The target is a DUF4911 domain-containing protein from Thermotogota.

Target sequence: MSAVDRIVEFFNPVKLYFLTSGPFGENTYVVIIPKQENVAERIRVLSEEINEDISIVVLTQEEFSDFENTLERMGEKII

Starting nanobody, numbered sequentially along the chain: QVQLVESGGGLVQAGDSLRLSCAASGRTSSLDIMAWFRQAPGKEREFVAAIFLGGGSTYYADSVRGRFTISKDNAKNTVNLRMNSLKSEDTAIYYCAAKIRRFGYSLSNEDIYDYWGQGTQVTVSS

Computed backbone of the complex, before any changes:
């Protein structure tokens, strides 16, 4: 099961981007979700299953608005 | 282990500028994000600004957007907060925080930050 499949299963994201390099560092998935409870616990579980060479940053919709232009221009949009 | 030490606080007048610095030492290569929070007397600690150390992207609380600038100096393992057009409501203890690279949820959520400094007082008189 791929990292993308795990991220989708855990977060059911509104948007998902991958950046090899750029404003968030190297090899980073940026995961956009609405504000939800227990996200920190889900992140903890997922972190035990994912390769350490990949970073995952989960943003709320409000936070996403500041990064939207950059992510749309520079990111590989997966969702 | 990472240690964070803030500096640059002090007493200034409304409209003045002030620059805070946060020096990181120890195993700093694992850090992903550094941030500033602040706590005014009788209030809960609140998010001010964050910077991604790898790529330099920044995020600001609405109350400081356009007046404060967070920046990094990779050569010195420091993060700075330049505060312009200071107001009395900016009076607070300012804390530096850092998160190790791995996973993070919500830049403004203080619970994701693994290391904290002791704080530096900023007082803005009118």
């Amino acid at each position: 099961m791929s990292a993308v499949d795990r991220i989708v299963e855990f977060f059911n994201p509104v948007k998902l981007y991958f950046l090899t390099s750029g404003p968030f560092g190297e090899n980073t998935y940026v995961v956009i979700i609405p504000k939800q409870e227990n996200v920190a616990e889900r992140i903890r579980v997922l972190s035990e299953e994912i390769n350490e060479d990949i970073s995952i940053v989960v943003l709320t919709q409000e936070e996403f608005s500041d990064f939207e232009n950059t992510l749309e221009r520079m990111g590989e949009k997966i969702i | 282990q990472v240690q964070l030490v803030e500096s640059g606080g002090g007493l200034v007048q409304a409209g003045d500028s002030l620059r805070l610095s946060c020096a990181a030492s120890g195993r700093t290569s694992s850090l992903d994000i550094m941030a500033w929070f602040r706590q005014a007397p009788g209030k809960e600690r609140e998010f001010v600004a964050a910077i991604f150390l790898g790529g330099g992207s920044t995020y600001y609380a609405d109350s400081v957007r356009g007046r404060f600038t967070i920046s990094k100096d990779n050569a010195k393992n420091t993060v700075n907060l330049r505060m312009n057009s200071l107001k009395s409501e900016d009076t607070a203890i300012y804390y530096c925080a850092a998160k190790i690279r791995r996973f993070g949820y919500s830049l403004s959520n203080e619970d994701i930050y693994d290391y904290w400094g002791q704080g530096t007082q900023v007082t803005v008189s009118s």

All structures and outcomes described here are computed predictions, and none has been tested by experiment.

The first candidate carries Y59->R in CDR2, replacing a tyrosine that rests against E63, D66 and F67 on a target helix. The mutation is predicted to be deleterious, and the starting design remains the parent. The variant cannot be placed reliably on the target. Arginine might seem suited to the acidic E63 and D66, but its charge probably does not compensate for losing an aromatic ring beside F67.

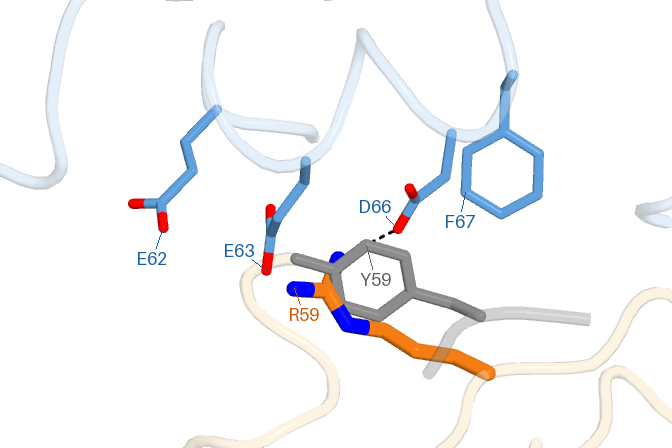
Y59->R near target E62, E63, D66 and F67, with the old side chain in gray, the new one in orange and target residues in blue. Each close-up shows one of several predicted models, with close polar atoms joined by dashes; only those that persist from model to model count as bonds in the text.

The next candidate combines F103->I/Y105->V/L107->W in CDR3. In the parent, F103 contacts target I43, L46, S47 and I56, Y105 lies against target V39, I43 and V58, and L107 meets target L59 and F67 while its backbone hydrogen bonds to E63. The predicted effect is negative, and no dependable binding mode emerges. Tryptophan may be too bulky for the leucine site, or the smaller residues may give up too much packing, but their effects cannot be separated.

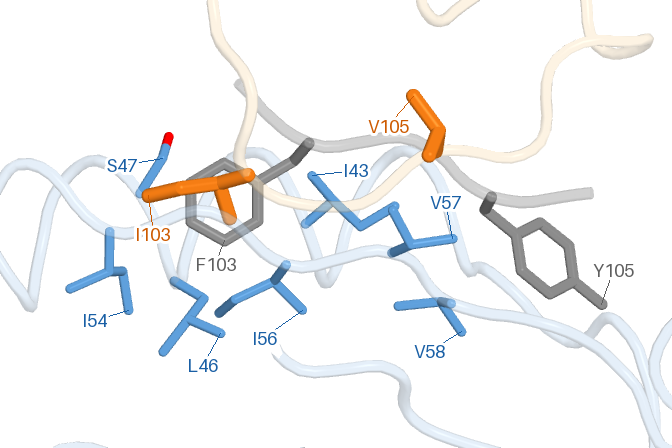
F103->I and Y105->V, with target I43, L46, S47, I56 and V58.

F52->Y/R102->Y/S106->A spans both loops. Binder F52 sits among target F24, V57 and F67. R102 and S106 pair through their backbones with I56 and V58, respectively, on a target strand, and S106 also hydrogen bonds to target E63. This combination is predicted to be deleterious and leaves the arrangement of the complex uncertain. Adding a hydroxyl to a nonpolar site at 52 and removing one at 106 are both plausible costs, though neither is isolated.

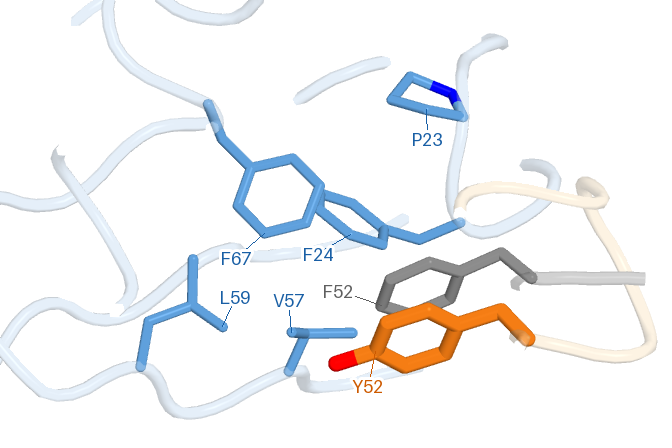
F52->Y among target P23, F24, V57, L59 and F67.

In S57->T/F103->Y/Y105->A, the CDR3 aromatics that share target I43 change together with S57 of CDR2, which touches target P23 and pairs with its backbone. The result is predicted to be neutral, so the parent is kept. T57 still hydrogen bonds to the P23 backbone and reaches target F67, whereas Y103 only grazes the surface. A105 forms backbone hydrogen bonds with target I56 and V58, and binder N109 meets target Q36. These gains may offset the lost aromatic packing.

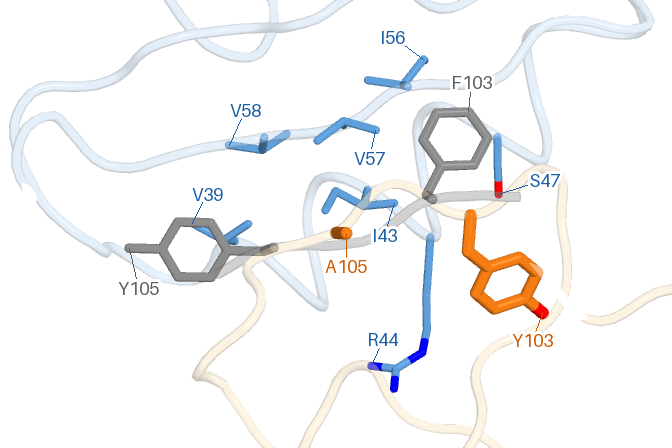
F103->Y and Y105->A, with target V39, I43, S47, I56 and V58.

F103->I/Y105->M/S106->V alters the same aromatics, along with the serine that bonds to target V58 and E63. There is no appreciable predicted effect, and the mutations are not retained. I103 keeps the partners of the phenylalanine and adds target I50, M105 pairs with the backbone of target V58, and V106 contacts target Q36, V39 and T60. Elsewhere, binder N109 gains a hydrogen bond to Q36, while F52 loses contact with target F67. The interface appears to exchange contacts of similar worth.

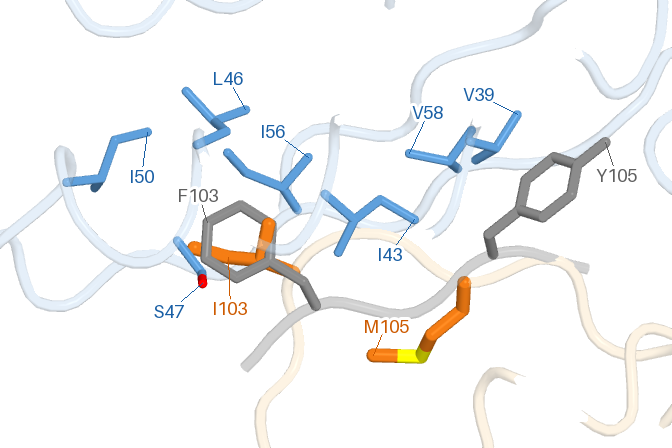
F103->I and Y105->M, with target V39, I43, L46, I50, I56 and V58.

F52->E places a carboxylate where the CDR2 phenylalanine meets target F24, V57 and F67. The mutation is predicted to be deleterious, and the variant has no well-defined position on the target. A likely reason is that glutamate would have to shed water to enter this hydrophobic patch, whose side chains offer no compensating charge or hydrogen bond.

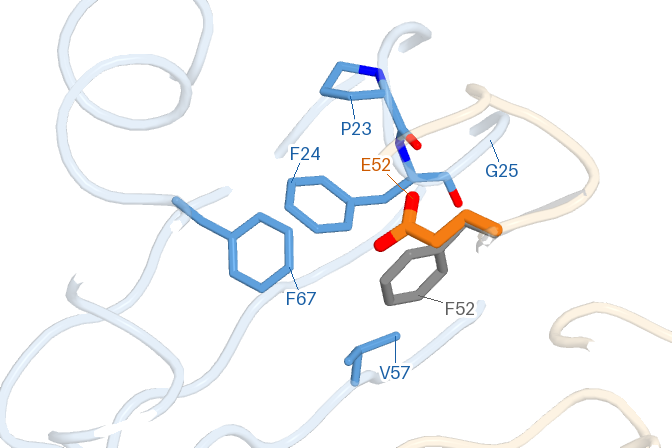
F52->E, with the variant laid onto the parent's pose near target F24, V57 and F67.

S108->N changes a CDR3 serine that makes only marginal contact with target E63. It is predicted to be neutral, and the starting design stays in place. The asparagine does form a hydrogen bond to E63, but such a bond may largely replace interactions with water and so bring little net gain.

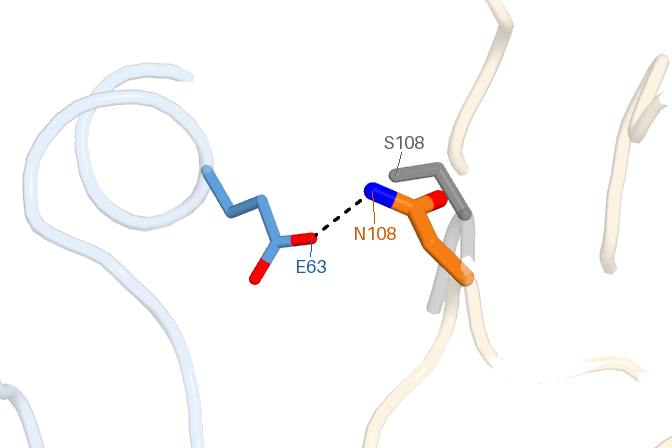
S108->N beside target E63.

Y59->L/R102->M/Y105->M replaces the tyrosine on target E63, D66 and F67, the arginine paired with the backbone of target I56, and the tyrosine on target V39, I43 and V58. The predicted effect is negative, with no trustworthy complex to inspect. Because M105 appeared in a neutral candidate and Y59->R was unfavorable alone, loss of the Y59 ring is a reasonable suspect, although this combination cannot establish it.

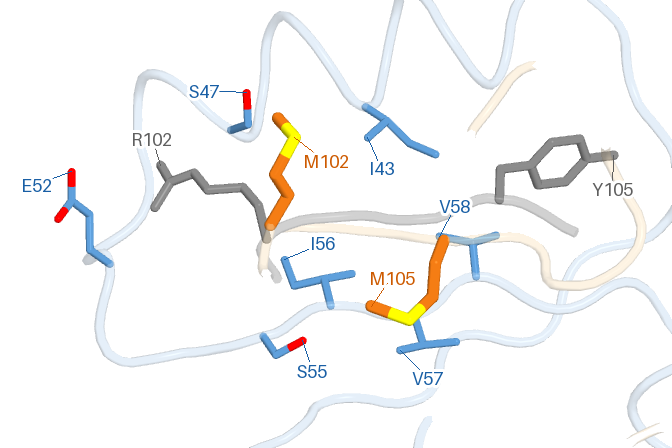
Y105->M and R102->M, with the variant laid onto the parent's pose near target I43, S47, S55, I56 and V58.

F52->V/S57->A/F103->I reduces the size of the side chains facing target F24, V57 and F67 (position 52), P23 (position 57), and I43, L46, S47 and I56 (position 103). The combination is predicted to be beneficial and becomes the parent. V52 keeps only target F24, while A57 retains the backbone bond to P23 and extends its packing to F24 and F67. I103 lies against target L46, S47, I50 and I56, and binder N109 gains a hydrogen bond to target Q36. Smaller nonpolar residues may let CDR2 settle more closely, with A57 taking over part of the role of F52, but no single mutation can be credited.

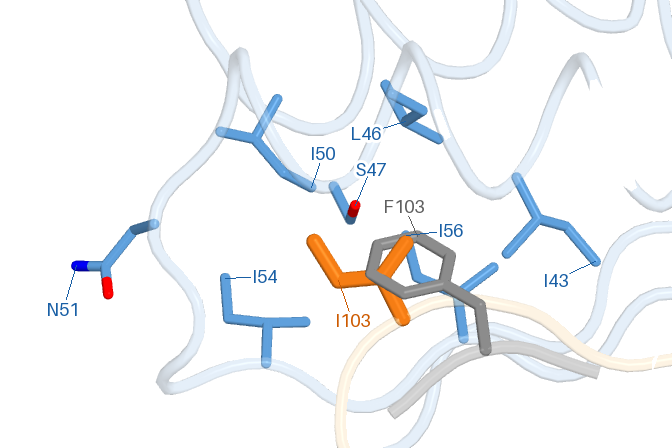
F103->I among target I43, L46, S47, I50, I54 and I56.

In this parent, S108 hydrogen bonds to target E63 through both backbone and side chain, and the next candidate carries S108->D. Its predicted effect is negative. The backbone bond survives, but the side-chain bond gives way to a close approach of like charges, and binder N109 loses its bond to target Q36. Since the similarly sized asparagine was tolerated in the earlier parent, repulsion is a more likely cause than bulk.

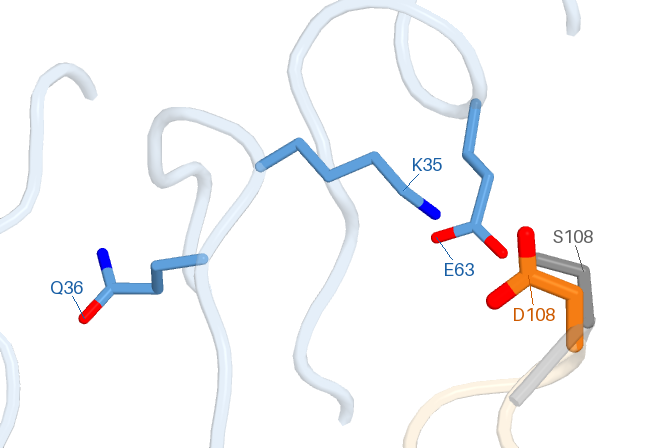
S108->D, with target K35, Q36 and E63.

G104->N adds a side chain to a CDR3 glycine whose backbone pairs with target I56. This mutation is predicted to be deleterious. N104 keeps that pairing and adds a backbone bond to target V58, while the bond from binder N109 to target Q36 disappears. The local contacts do not explain the result, though the loop may depend on the conformational freedom of glycine.

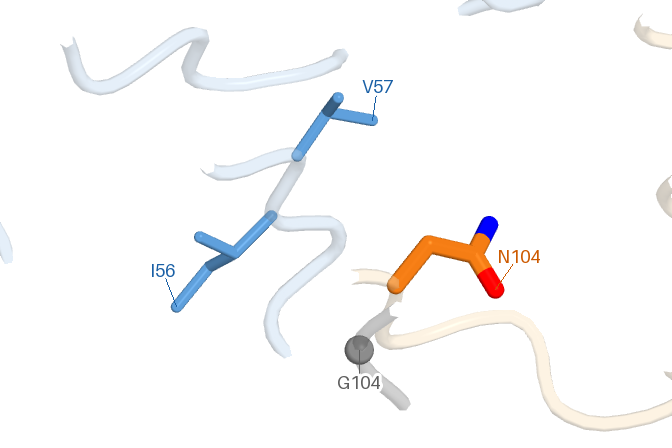
G104->N near target I56 and V57, with the parent laid onto the variant's pose.

G55->V concerns a CDR2 glycine that lightly brushes the target loop from G22 to G25. The predicted effect is strongly negative, and no credible docked arrangement is obtained. A branched side chain may find no room so near the target loop, or it may distort a turn in CDR2 that glycine adopts easily.

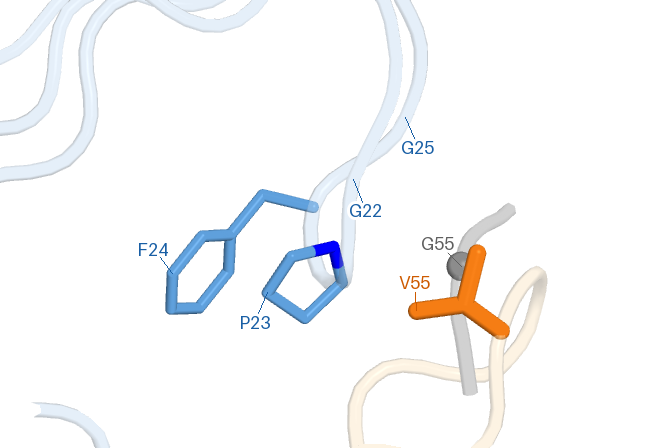
G55->V beside target G22, P23, F24 and G25.

I112->V removes a methyl group from a CDR3 residue that has no consistent contact with the target. It is predicted to be strongly beneficial and is carried forward. V112 now rests on target A40, binder I103 and Y105 gain backbone hydrogen bonds to target I56, and Y105 also bonds to the backbone of target F24. In exchange, I103 loses its packing against I56, and binder S106 its bond to target E63. So large an effect from so small a change suggests that CDR3 reseats and pairs better with the target strand.

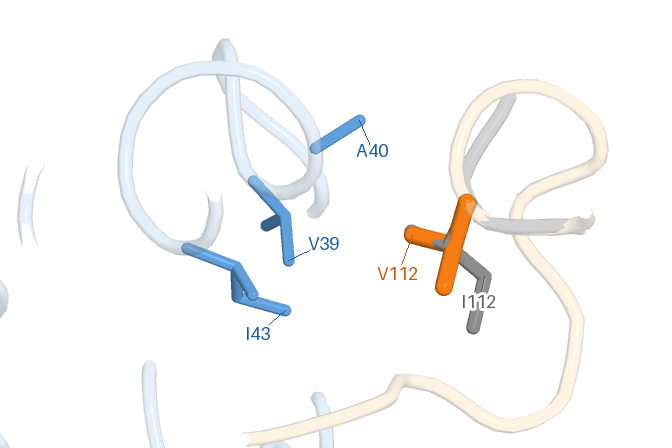
I112->V, with target V39, A40 and I43.

K99->P lies at the start of CDR3, where the lysine makes no lasting contact with the target. The predicted effect is positive, and this candidate becomes the parent. Proline makes no steady contact either, but binder R102 now lies along target I43 and R44, despite the like charge of R44, and Y105 loses its bond to target F24. The benefit is probably indirect, with proline restricting the backbone to a loop shape that suits the target.

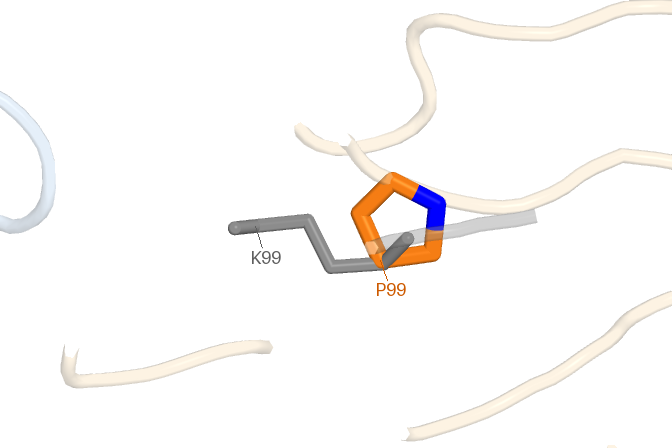
K99->P, with no target residue close enough to be drawn.

R102->H replaces the arginine that now contacts target I43, R44 and S47 and brings its positive charge near R44. The mutation is predicted to be neutral and is not kept. Histidine touches only I43 and avoids the close pairing of like charges, so reduced repulsion may balance reduced packing.

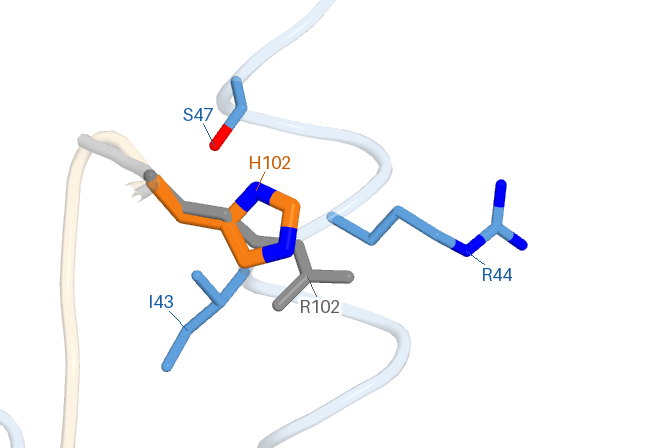
R102->H, with target I43, R44 and S47.

R102->K keeps the charge of the same arginine, on target I43, R44 and S47, but exchanges its guanidinium for an amine. The prediction is essentially unchanged, and the parent stands. K102 has no persistent target contact, binder S106 gains a hydrogen bond to target Q36, and binder D111 loses its backbone bond to R44. Together with the histidine result, this suggests that the side chain at 102 contributes little on balance.

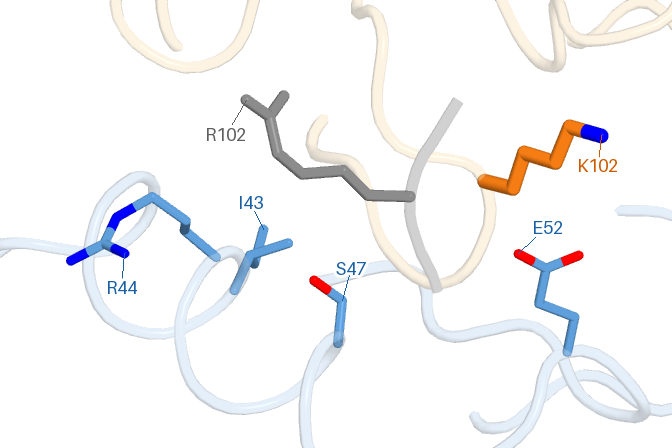
R102->K, with target I43, R44, S47 and E52.

The best design overall carries F52->V/S57->A/K99->P/F103->I/I112->V. It is predicted to be far better than the starting nanobody, and its interface is modelled with confidence.

Final sequence: QVQLVESGGGLVQAGDSLRLSCAASGRTSSLDIMAWFRQAPGKEREFVAAIVLGGGATYYADSVRGRFTISKDNAKNTVNLRMNSLKSEDTAIYYCAAPIRRIGYSLSNEDVYDYWGQGTQVTVSS

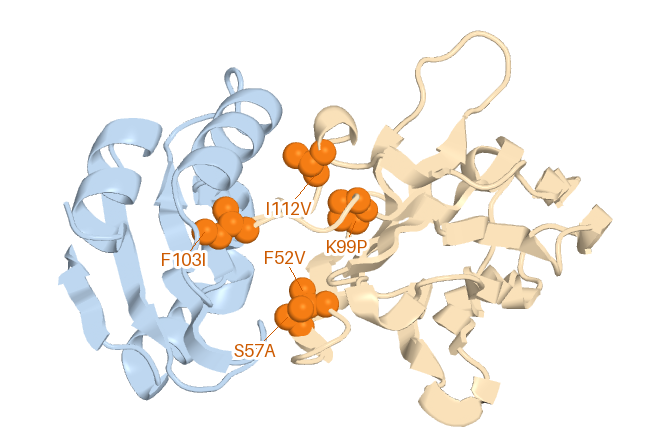
The whole final complex, with the target in pale blue, the binder in pale orange and the side chains that differ from the start as orange spheres.

Against this target, the predictions favor a CDR3 that pairs its backbone with the strand at target I56 and V58, as binder I103 and Y105 do, and places aliphatic side chains around it. I103 fills the site formed by target L46, S47, I50, I54 and I56, L107 covers target L59 and F67, and V112 meets target A40. Uncharged polar residues complete this surface, with S108 bonding to target E63 and N109 to target Q36. Loop shape appears to matter alongside direct contact: proline at 99, glycine at 104 and valine at 112 are each favored in single comparisons, whereas position 102 accepts arginine, histidine or lysine.

In and around CDR2, the predictions favor small nonpolar residues at 52 and 57 against target P23, F24 and F67, at least in combination with I103, and backbone bonds from G56 and A57 to target P23. They also favor keeping glycine at 55 and tyrosine at 59, whose ring covers the target helix at E63, D66 and F67, beside a salt bridge from framework R65 to D66. The changes to avoid are an acidic residue in the hydrophobic patch at 52 or next to target E63 at 108, loss of the ring at 59, and added bulk at the glycines 55 and 104, above all at 55.